Side-chain changes in a minibinder against a calponin-homology domain protein

The target is a calponin-homology (CH) domain-containing protein from Hexacorallia, modelled with the sequence: MDDCRVHGLKHDSVLKGQEALLEWCKQKTTGYKDVRVINMTDSWRDGLAFCALIHKFRPDLINFDDLTKDDPQKNVSLAFTAAEELGIPALLDVGDVVDTIPDELAMLTYVSQFYHRFKDQDTEHDNHPETKKKLRYMLDILCDEESRRKLNF

The starting minibinder has the sequence: QDAREIVERFLRRNFPNATIEKSGRHIYVYLADRNIEARFLRSRRLSDGRRRFYFALLENGKLRLYAIIV

Computed backbone of the complex, before any changes:
Amino acid sequence: MDDCRVHGLKHDSVLKGQEALLEWCKQKTTGYKDVRVINMTDSWRDGLAFCALIHKFRPDLINFDDLTKDDPQKNVSLAFTAAEELGIPALLDVGDVVDTIPDELAMLTYVSQFYHRFKDQDTEHDNHPETKKKLRYMLDILCDEESRRKLNF
Amino acid sequence: QDAREIVERFLRRNFPNATIEKSGRHIYVYLADRNIEARFLRSRRLSDGRRRFYFALLENGKLRLYAIIV
Repeated sequence: MDDCRVHGLKHDSVLKGQEALLEWCKQKTTGYKDVRVINMTDSWRDGLAFCALIHKFRPDLINFDDLTKDDPQKNVSLAFTAAEELGIPALLDVGDVVDTIPDELAMLTYVSQFYHRFKDQDTEHDNHPETKKKLRYMLDILCDEESRRKLNF
Repeated sequence: QDAREIVERFLRRNFPNATIEKSGRHIYVYLADRNIEARFLRSRRLSDGRRRFYFALLENGKLRLYAIIV
């Protein structure tokens, strides 16, 4: 990938955290038609995984049964609008997902904001409590520079 | 003002010994003793006319989201 430089961009602890986030996404999107989350890039390009994830926690915001995999721009746009309404930062443009191969670090960052937003509403006990521990480790240090430090130019 | 320049100034102030490589909207940060990777994500205009710039920073398996307002 053009965004991956020599030596790769992944660390062993990133891989474990990425796997845990992926597992959480798989569990929350289980049963959604045409949704198969197997990576943080191509699996999200038709937008259905985003919509399914939002619908899982906020079915009032997304009519999932009206969606098809054949309209990725509509699906991604709907999901990003709903996510912003939920307070998830608008970190990506629709074109970053639909028009190009999505950047893996950017996707990991954006999808992790979904986990952060929904984790307290996730009352289901899953079969992988170690998944929650790994996600907590990877995401324990979230920094909002706006609230900690501002740059003046 | 270029979004990459703003993020670069932040990175140089906070990581003065880093080698910074820019490619399109992506910014790669290399330190000899630290595995740091950064990505400019997006900018948004605030209601008061200022701009907010988001970027991600990955250091030693810890993922951080930064916002810079100018």

All structures and outcomes described here are computed predictions, and none rests on a measurement.

The first variant, Arg9Lys + Arg42Tyr + Leu65Tyr + Tyr66His, is predicted to weaken binding greatly. In the starting binder, Arg42 lies against target residues Ala90 to Asp93, Leu65 meets target Leu91 and Gln113, and Tyr66 meets target Cys143, while helical Arg9 has no lasting partner. The variant cannot be placed reliably on the target. Aromatic rings at 42 and 65 may fit poorly around target Leu91, but no change is isolated. The starting design remains the parent sequence, to which new changes are applied.

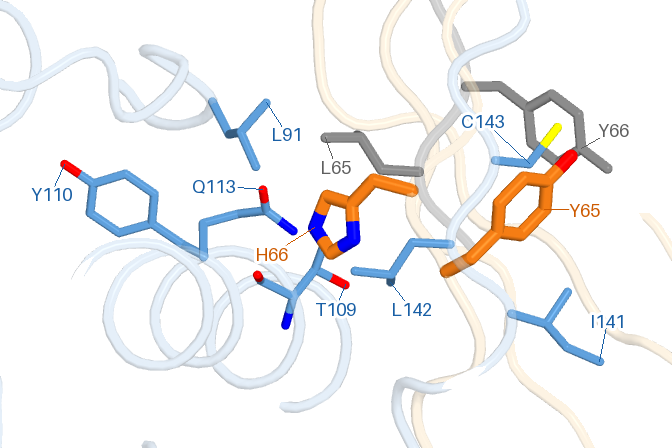
Leu65Tyr and Tyr66His are overlaid on the parent pose near target Leu91, Gln113 and Cys143, with old side chains gray, new ones orange and target residues blue. Throughout, dashed lines are the polar contacts of just the one model drawn; a bond that most other predictions lack is treated as absent in the text.

Arg9His leaves predicted binding about the same. Neither side chain at this position in the binder's first helix makes steady contact with the target, which probably explains the tolerance. The parent sequence keeps arginine.

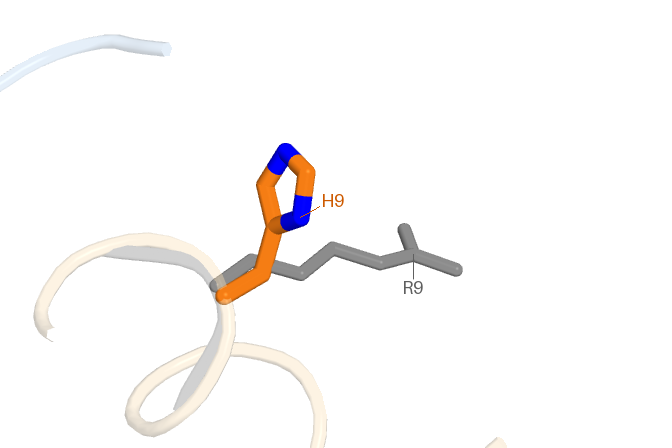
Arg9His is shown in overlay, with no target residue near enough to draw.

For Glu21Arg + Arg25Ala + Arg39Ser + Leu41Val, the predicted effect is strongly negative. Binder Glu21 forms a salt bridge with target Arg5, Arg25 with target Asp93 and Asp96, and Arg39 with target Asp103, while Leu41 covers target Leu91 and Ala106. The variant reverses or removes these charges and shortens the leucine, which together may explain why no dependable complex emerges.

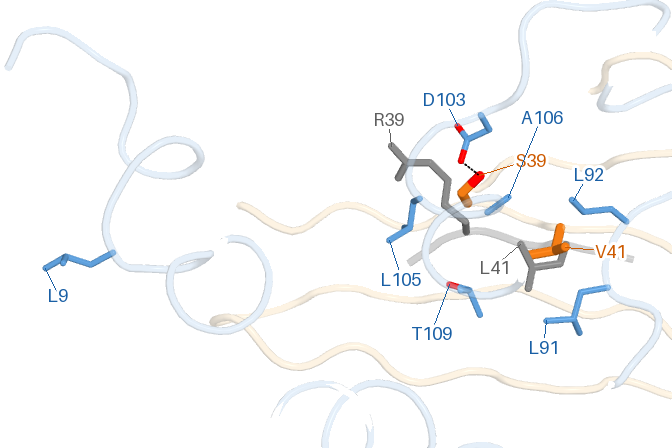
Leu41Val and Arg39Ser appear with target Leu91, Asp103, Leu105 and Ala106.

Ala32Pro + Glu37Arg + Leu58Phe + Ile68Val is predicted to strengthen binding. On the binder's fourth strand, Phe58 keeps the leucine's contacts with target Val14 and Leu105 and adds Leu9, suggesting that the ring fills this hydrophobic patch better. Arg37 exchanges the glutamate's contact with target Leu105 for a light touch on His7 and Gly8. Val68 grazes target Asp144 and Arg148, and loop position 32 stays out of contact. As the binder shifts, its Ala56 gains target Leu105 and its Leu65 gains target Pro89, while Ala56 and Leu63 leave target Thr109. No single change can be credited, and all four enter the parent sequence.

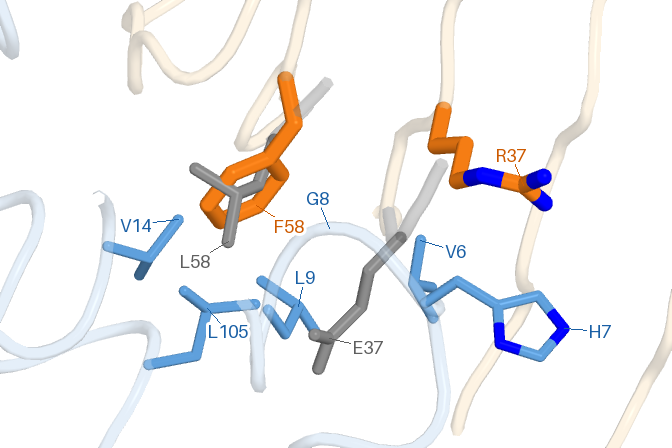
Leu58Phe and Glu37Arg are shown with target His7, Gly8, Leu9, Val14 and Leu105.

Leu31Arg + Arg34Ala + Leu63Met + Ile69Leu brings a large predicted loss. In the parent sequence, Leu31 rests on target Leu151, Arg34 on target Phe153, and Leu63 on target Leu108 and Leu139; Ile69 has no regular partner. The variant has no reliable placement. A charge at hydrophobic position 31 is one plausible cause, as is the shortening of residue 34.

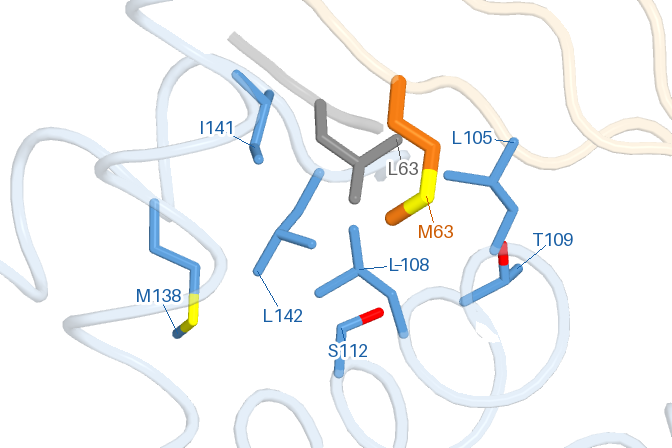
Leu63Met is shown among target Leu105, Leu108, Thr109 and Met138.

With Phe15Gln + Asp33Lys + Arg39Trp + Leu57Arg, predicted binding is much weaker. Binder Trp39 still lies on target Leu105 but cannot replace the salt bridge to Asp103. Binder positions 15 and 57 both lose target Leu151, with Gln15 instead hydrogen bonding to the backbone of target Asn152 and touching Phe153. Binder residue 33 moves from target Phe153 to Asn152. In the shifted complex, these new contacts apparently fail to offset the lost charge pair and hydrophobic packing.

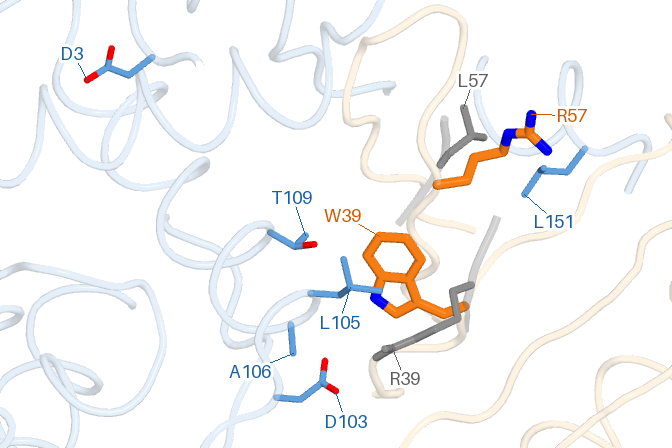
Arg39Trp and Leu57Arg appear with target Asp103, Leu105 and Leu151.

Leu31Asp alone is expected to hurt greatly. This leucine on the binder's second strand sits against target Leu151, and with aspartate no convincing complex forms. A carboxylate is costly to bury, so the position probably needs a nonpolar side chain, whether for the interface or for the binder's own fold.

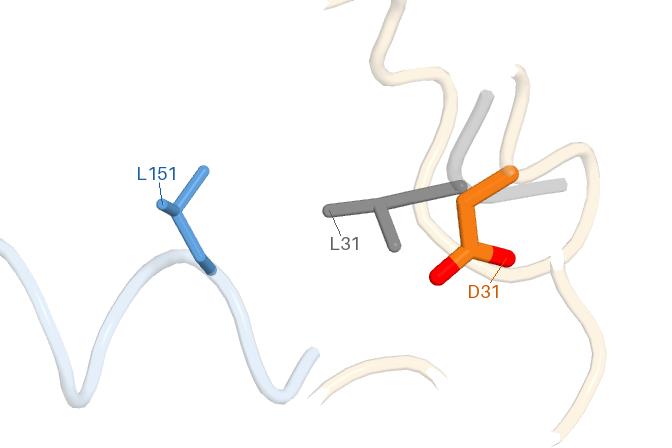
Leu31Asp is overlaid on the parent pose beside target Leu151.

Ser23Asp + Leu31Ser + Arg42His + Arg50Asn is predicted to weaken binding sharply. Binder Ser23 and Arg50 have no steady contacts, whereas Arg42 touches target Leu91, pairs with Asp93 and hydrogen bonds to the Ala90 backbone. The variant's placement is too uncertain to assign new contacts. Another polar replacement of binder Leu31 fits the preceding result, although the other changes may contribute.

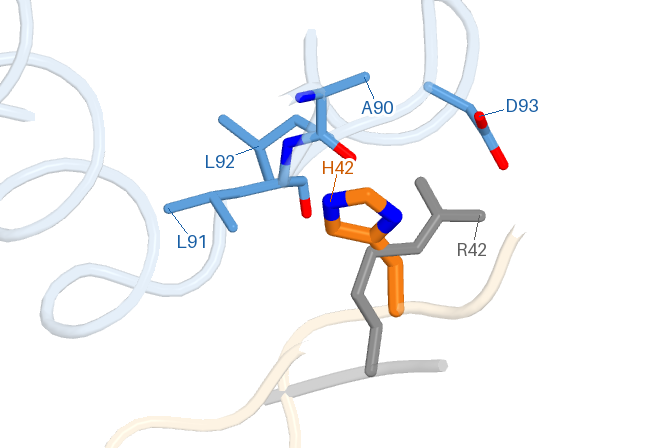
Arg42His is overlaid on the parent pose beside target Ala90, Leu91 and Asp93.

The predicted effect of Ala38Gly + Arg42Leu + Ala56Glu + Leu65Ile is strongly negative. Binder Ala56 faces target Leu105, and binder Leu65 lies among target Pro89, Leu91, Thr109 and Gln113 while its backbone bonds to Leu142. The variant finds no settled position. Glutamate may be unwelcome against a leucine, Leu42 has no side-chain hydrogen bond to offer, and glycine at the noncontacting position 38 could loosen the third strand.

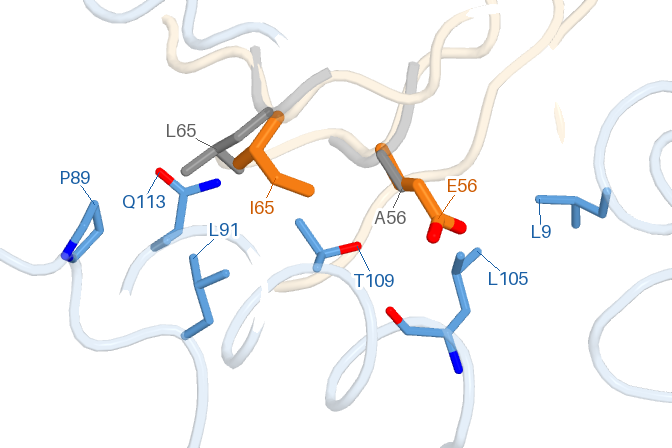
Leu65Ile and Ala56Glu are overlaid on the parent pose near target Pro89, Leu91, Leu105 and Gln113.

A large predicted loss follows Tyr28Trp + Leu41Ala + Leu57Tyr + Gly61Ala. Binder Leu41 presses against target Ala106 and Thr109, whereas Tyr28 only brushes target Asp3, Leu57 target Leu151, and Gly61 target Ser13 and Val14. Alanine at 41 may leave a gap and the three larger residues may crowd their neighbours, but there is no trustworthy model of the complex to distinguish these possibilities.

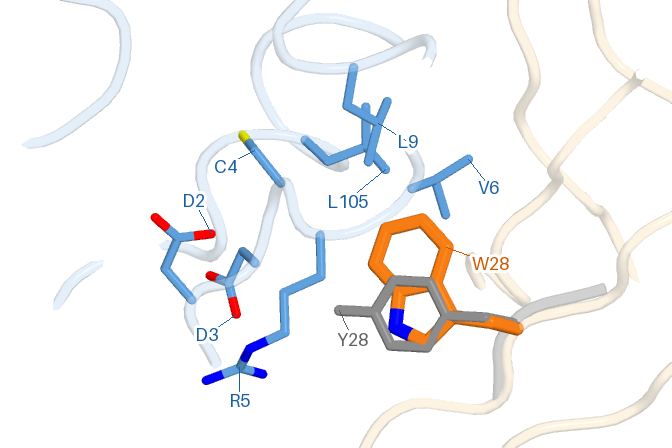
Tyr28Trp is overlaid on the parent pose near target Asp3, Leu9 and Leu105.

Arg39Lys + Ala56Gln + Leu65Met + Ala67Arg is expected to hurt severely. Lysine preserves the charge facing target Asp103, and methionine preserves the nonpolar character near target Leu91, though both alter the shape. The binder's two alanines, one against target Leu105 and the other skimming target Leu142 to Asp144, become long polar residues. Crowding is a possible cause, but the variant cannot be positioned with confidence.

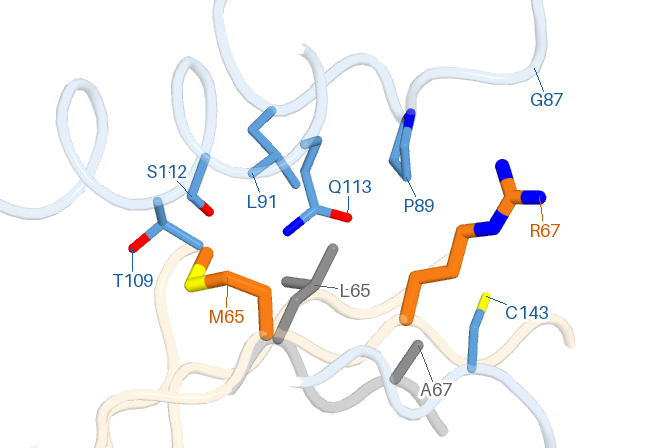
Leu65Met and Ala67Arg are overlaid on the parent pose near target Pro89, Leu91, Gln113 and Cys143.

Predicted binding for Leu41Ser + Phe58Met + Leu63His + Tyr66Gln is far weaker. All four binder positions supply packing: Leu41 on target Ala106, Phe58 on target Leu9, Val14 and Leu105, Leu63 on target Leu108 and Leu139, and Tyr66 on target Leu142, Arg148 and Leu151. Removing so much hydrophobic surface across three strands probably accounts for the lack of a well-defined complex.

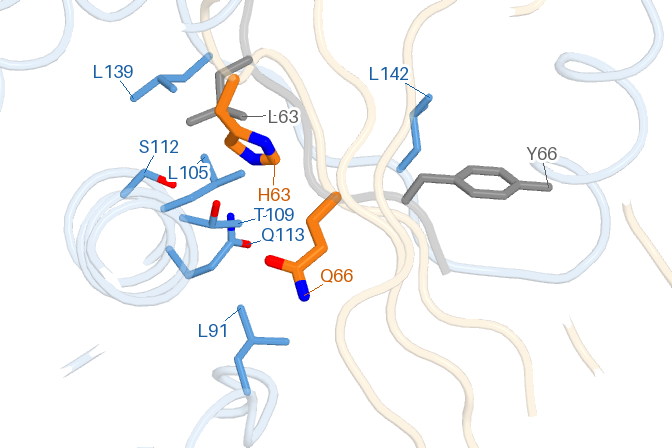
Leu63His and Tyr66Gln are overlaid on the parent pose near target Thr109, Leu139 and Leu142.

Asn35Asp produces a large predicted loss. Neither residue at this position on the binder's third strand holds a contact with the target, yet the binder shifts. The change adds a negative charge, but the contacts do not explain the result.

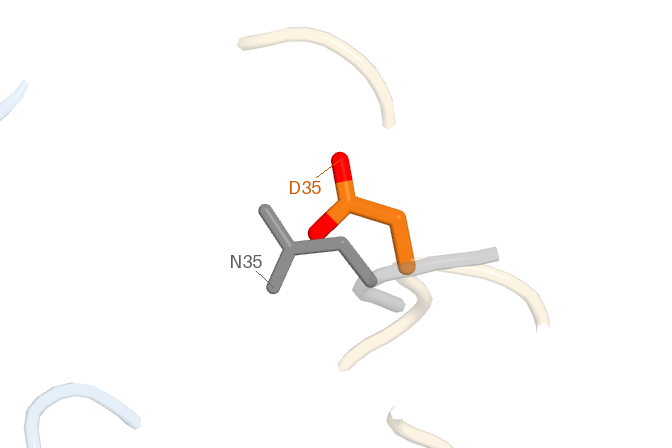
Asn35Asp is shown in overlay, with no target residue close enough to include.

Arg42Asn has an essentially neutral predicted effect. The binder gives up this residue's salt bridge to target Asp93, but asparagine still lies against target Leu91 and hydrogen bonds to its backbone in place of that of Ala90. The charge thus seems dispensable when packing and a backbone hydrogen bond survive. The parent sequence retains Arg42.

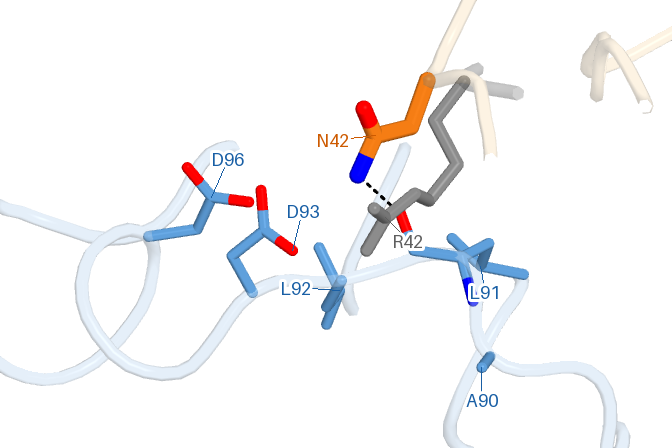
Arg42Asn appears with target Ala90, Leu91, Asp93 and Asp96.

Phe15Met + Arg50Leu + Leu65Ile + Tyr66Phe is predicted to weaken binding greatly. Binder Ile65 keeps the leucine's packing partners but loses the backbone hydrogen bond to target Leu142. Phe66 meets only target Arg149, giving up the tyrosine's packing and its bond to the Arg148 backbone. Binder Met15 loses target Leu151, and position 50 remains out of contact. The shifted complex suggests that the fifth strand sits less well against the target, though the responsible change is not isolated.

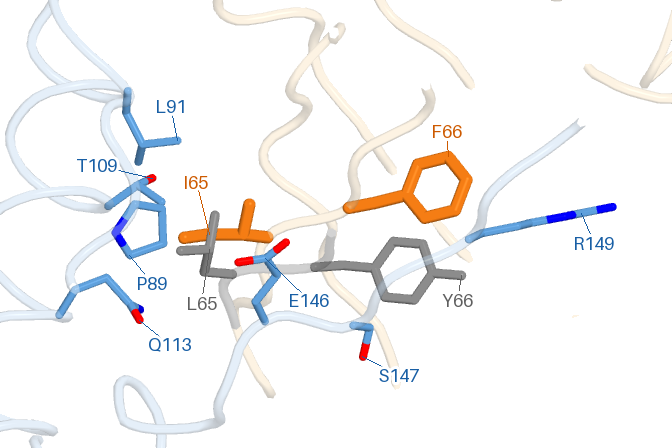
Leu65Ile and Tyr66Phe are shown with target Pro89, Leu91, Gln113 and Arg149.

For Arg39Gln, the predicted effect is strongly negative. Glutamine on the binder's third strand retains contact with target Leu105 but loses the salt bridge to Asp103. The binder shifts, bringing its Glu21 to target His7 and its Lys62 into a salt bridge with target Asp140, without making up the difference. This single change points to the pairing with target Asp103 as an anchor.

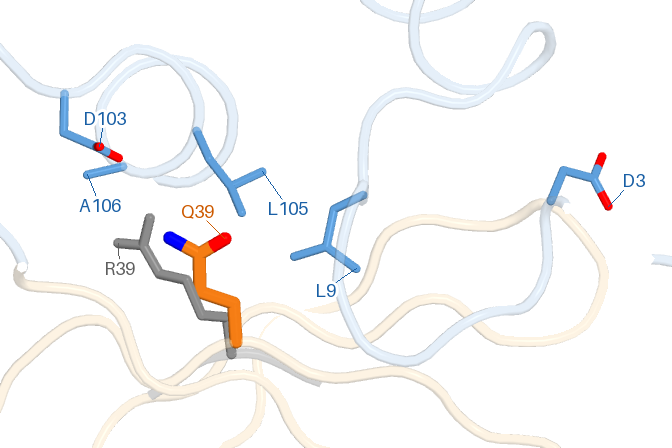
Arg39Gln is shown with target Asp103, Leu105 and Ala106.

Lys62Phe yields a predicted gain. Lysine on the binder's fifth strand touches only target Tyr137, whereas phenylalanine spans Arg136, Tyr137 and Leu139. Neighbouring binder Leu63 acquires a backbone hydrogen bond with target Tyr137 and a contact with Met138, and binder Arg37 reaches target Leu9. The ring appears to settle this target loop against the strand. Phe62 is carried into the parent sequence.

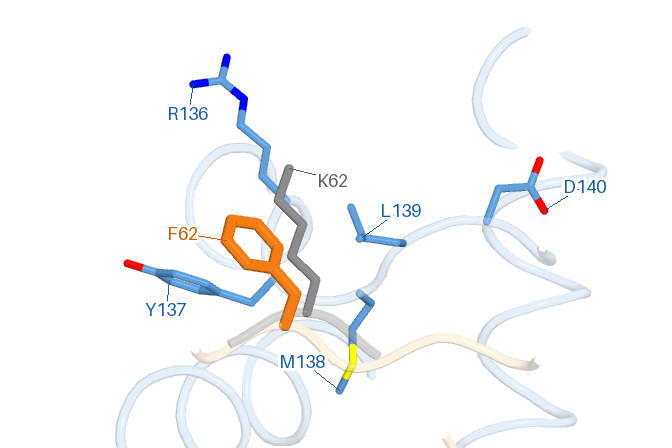
Lys62Phe is shown against target Arg136, Tyr137, Met138 and Leu139.

Asn14Gln is expected to hurt greatly. Asn14 lies in the binder's first helix without a steady target partner, yet one extra methylene leaves the complex poorly defined. The contacts offer no explanation.

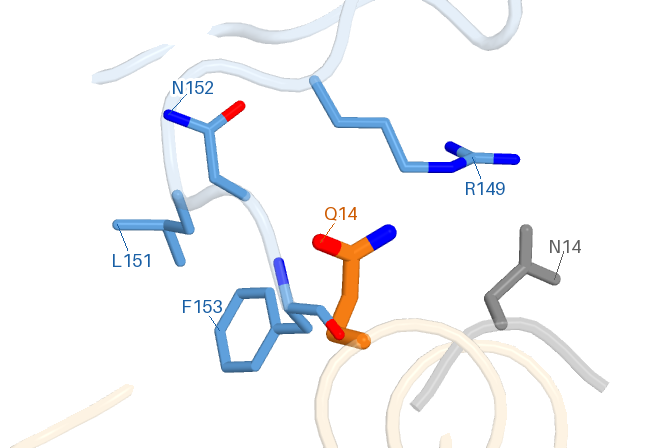
Asn14Gln is overlaid on the parent pose near target Arg149, Leu151, Asn152 and Phe153.

With Phe62Trp, predicted binding is much weaker. Tryptophan retains target Arg136 and Tyr137 but trades Leu139 for Cys4. The binder moves, so that its Tyr28 leaves target His7 and Leu9 and its Gly61 loses a hydrogen bond to target Ser13. The larger ring seems unable to fit without displacing nearby contacts, and phenylalanine stays.

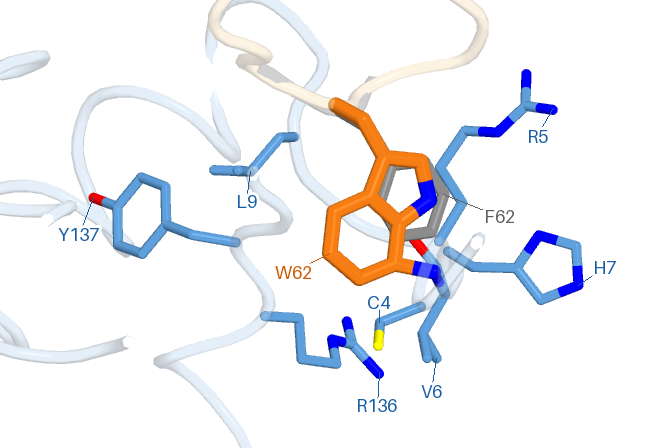
Phe62Trp appears with target Cys4, His7, Arg136 and Tyr137.

The best design overall carries Ala32Pro + Glu37Arg + Leu58Phe + Lys62Phe + Ile68Val, and its predicted binding is far stronger than that of the starting design, with a confidently modelled interface. Its sequence is: QDAREIVERFLRRNFPNATIEKSGRHIYVYLPDRNIRARFLRSRRLSDGRRRFYFALFENGFLRLYAVIV

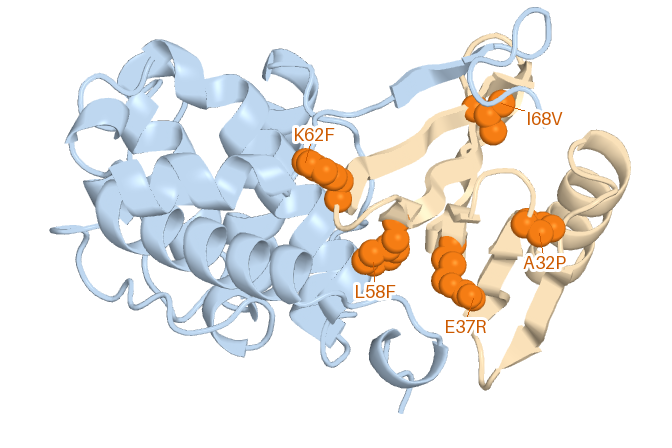
The final complex is shown with the target pale blue, the binder pale orange and side chains that differ from the start as orange spheres.

The predictions favor a binder that presents a hydrophobic sheet to this target. Phe58 covers target Leu9, Val14 and Leu105, and Phe62 lies along target Arg136, Tyr137 and Leu139, where phenylalanine does better than either lysine or tryptophan. Binder Leu41, Tyr54 and Leu65 surround target Leu91, while binder Leu63 meets target Leu108 and Met138. The fifth strand also pairs through the backbones of residues 63, 65, 67 and 69 with the target segment from Tyr137 to Glu146, and binder Tyr66 adds packing on target Leu142 and Leu151.

Among polar contacts, the clearest preference is for binder Arg39 opposite target Asp103, whereas position 42 accepts either arginine or asparagine. Single changes argue against neutralizing binder residue 39, placing an acid at 31 or enlarging the ring at 62, and also against Asn14Gln and Asn35Asp, for reasons the contacts leave open. Combined changes suggest, less firmly, keeping binder residues 56 and 67 small, retaining Leu65 and Tyr66, and avoiding polar or shortened side chains on the hydrophobic face.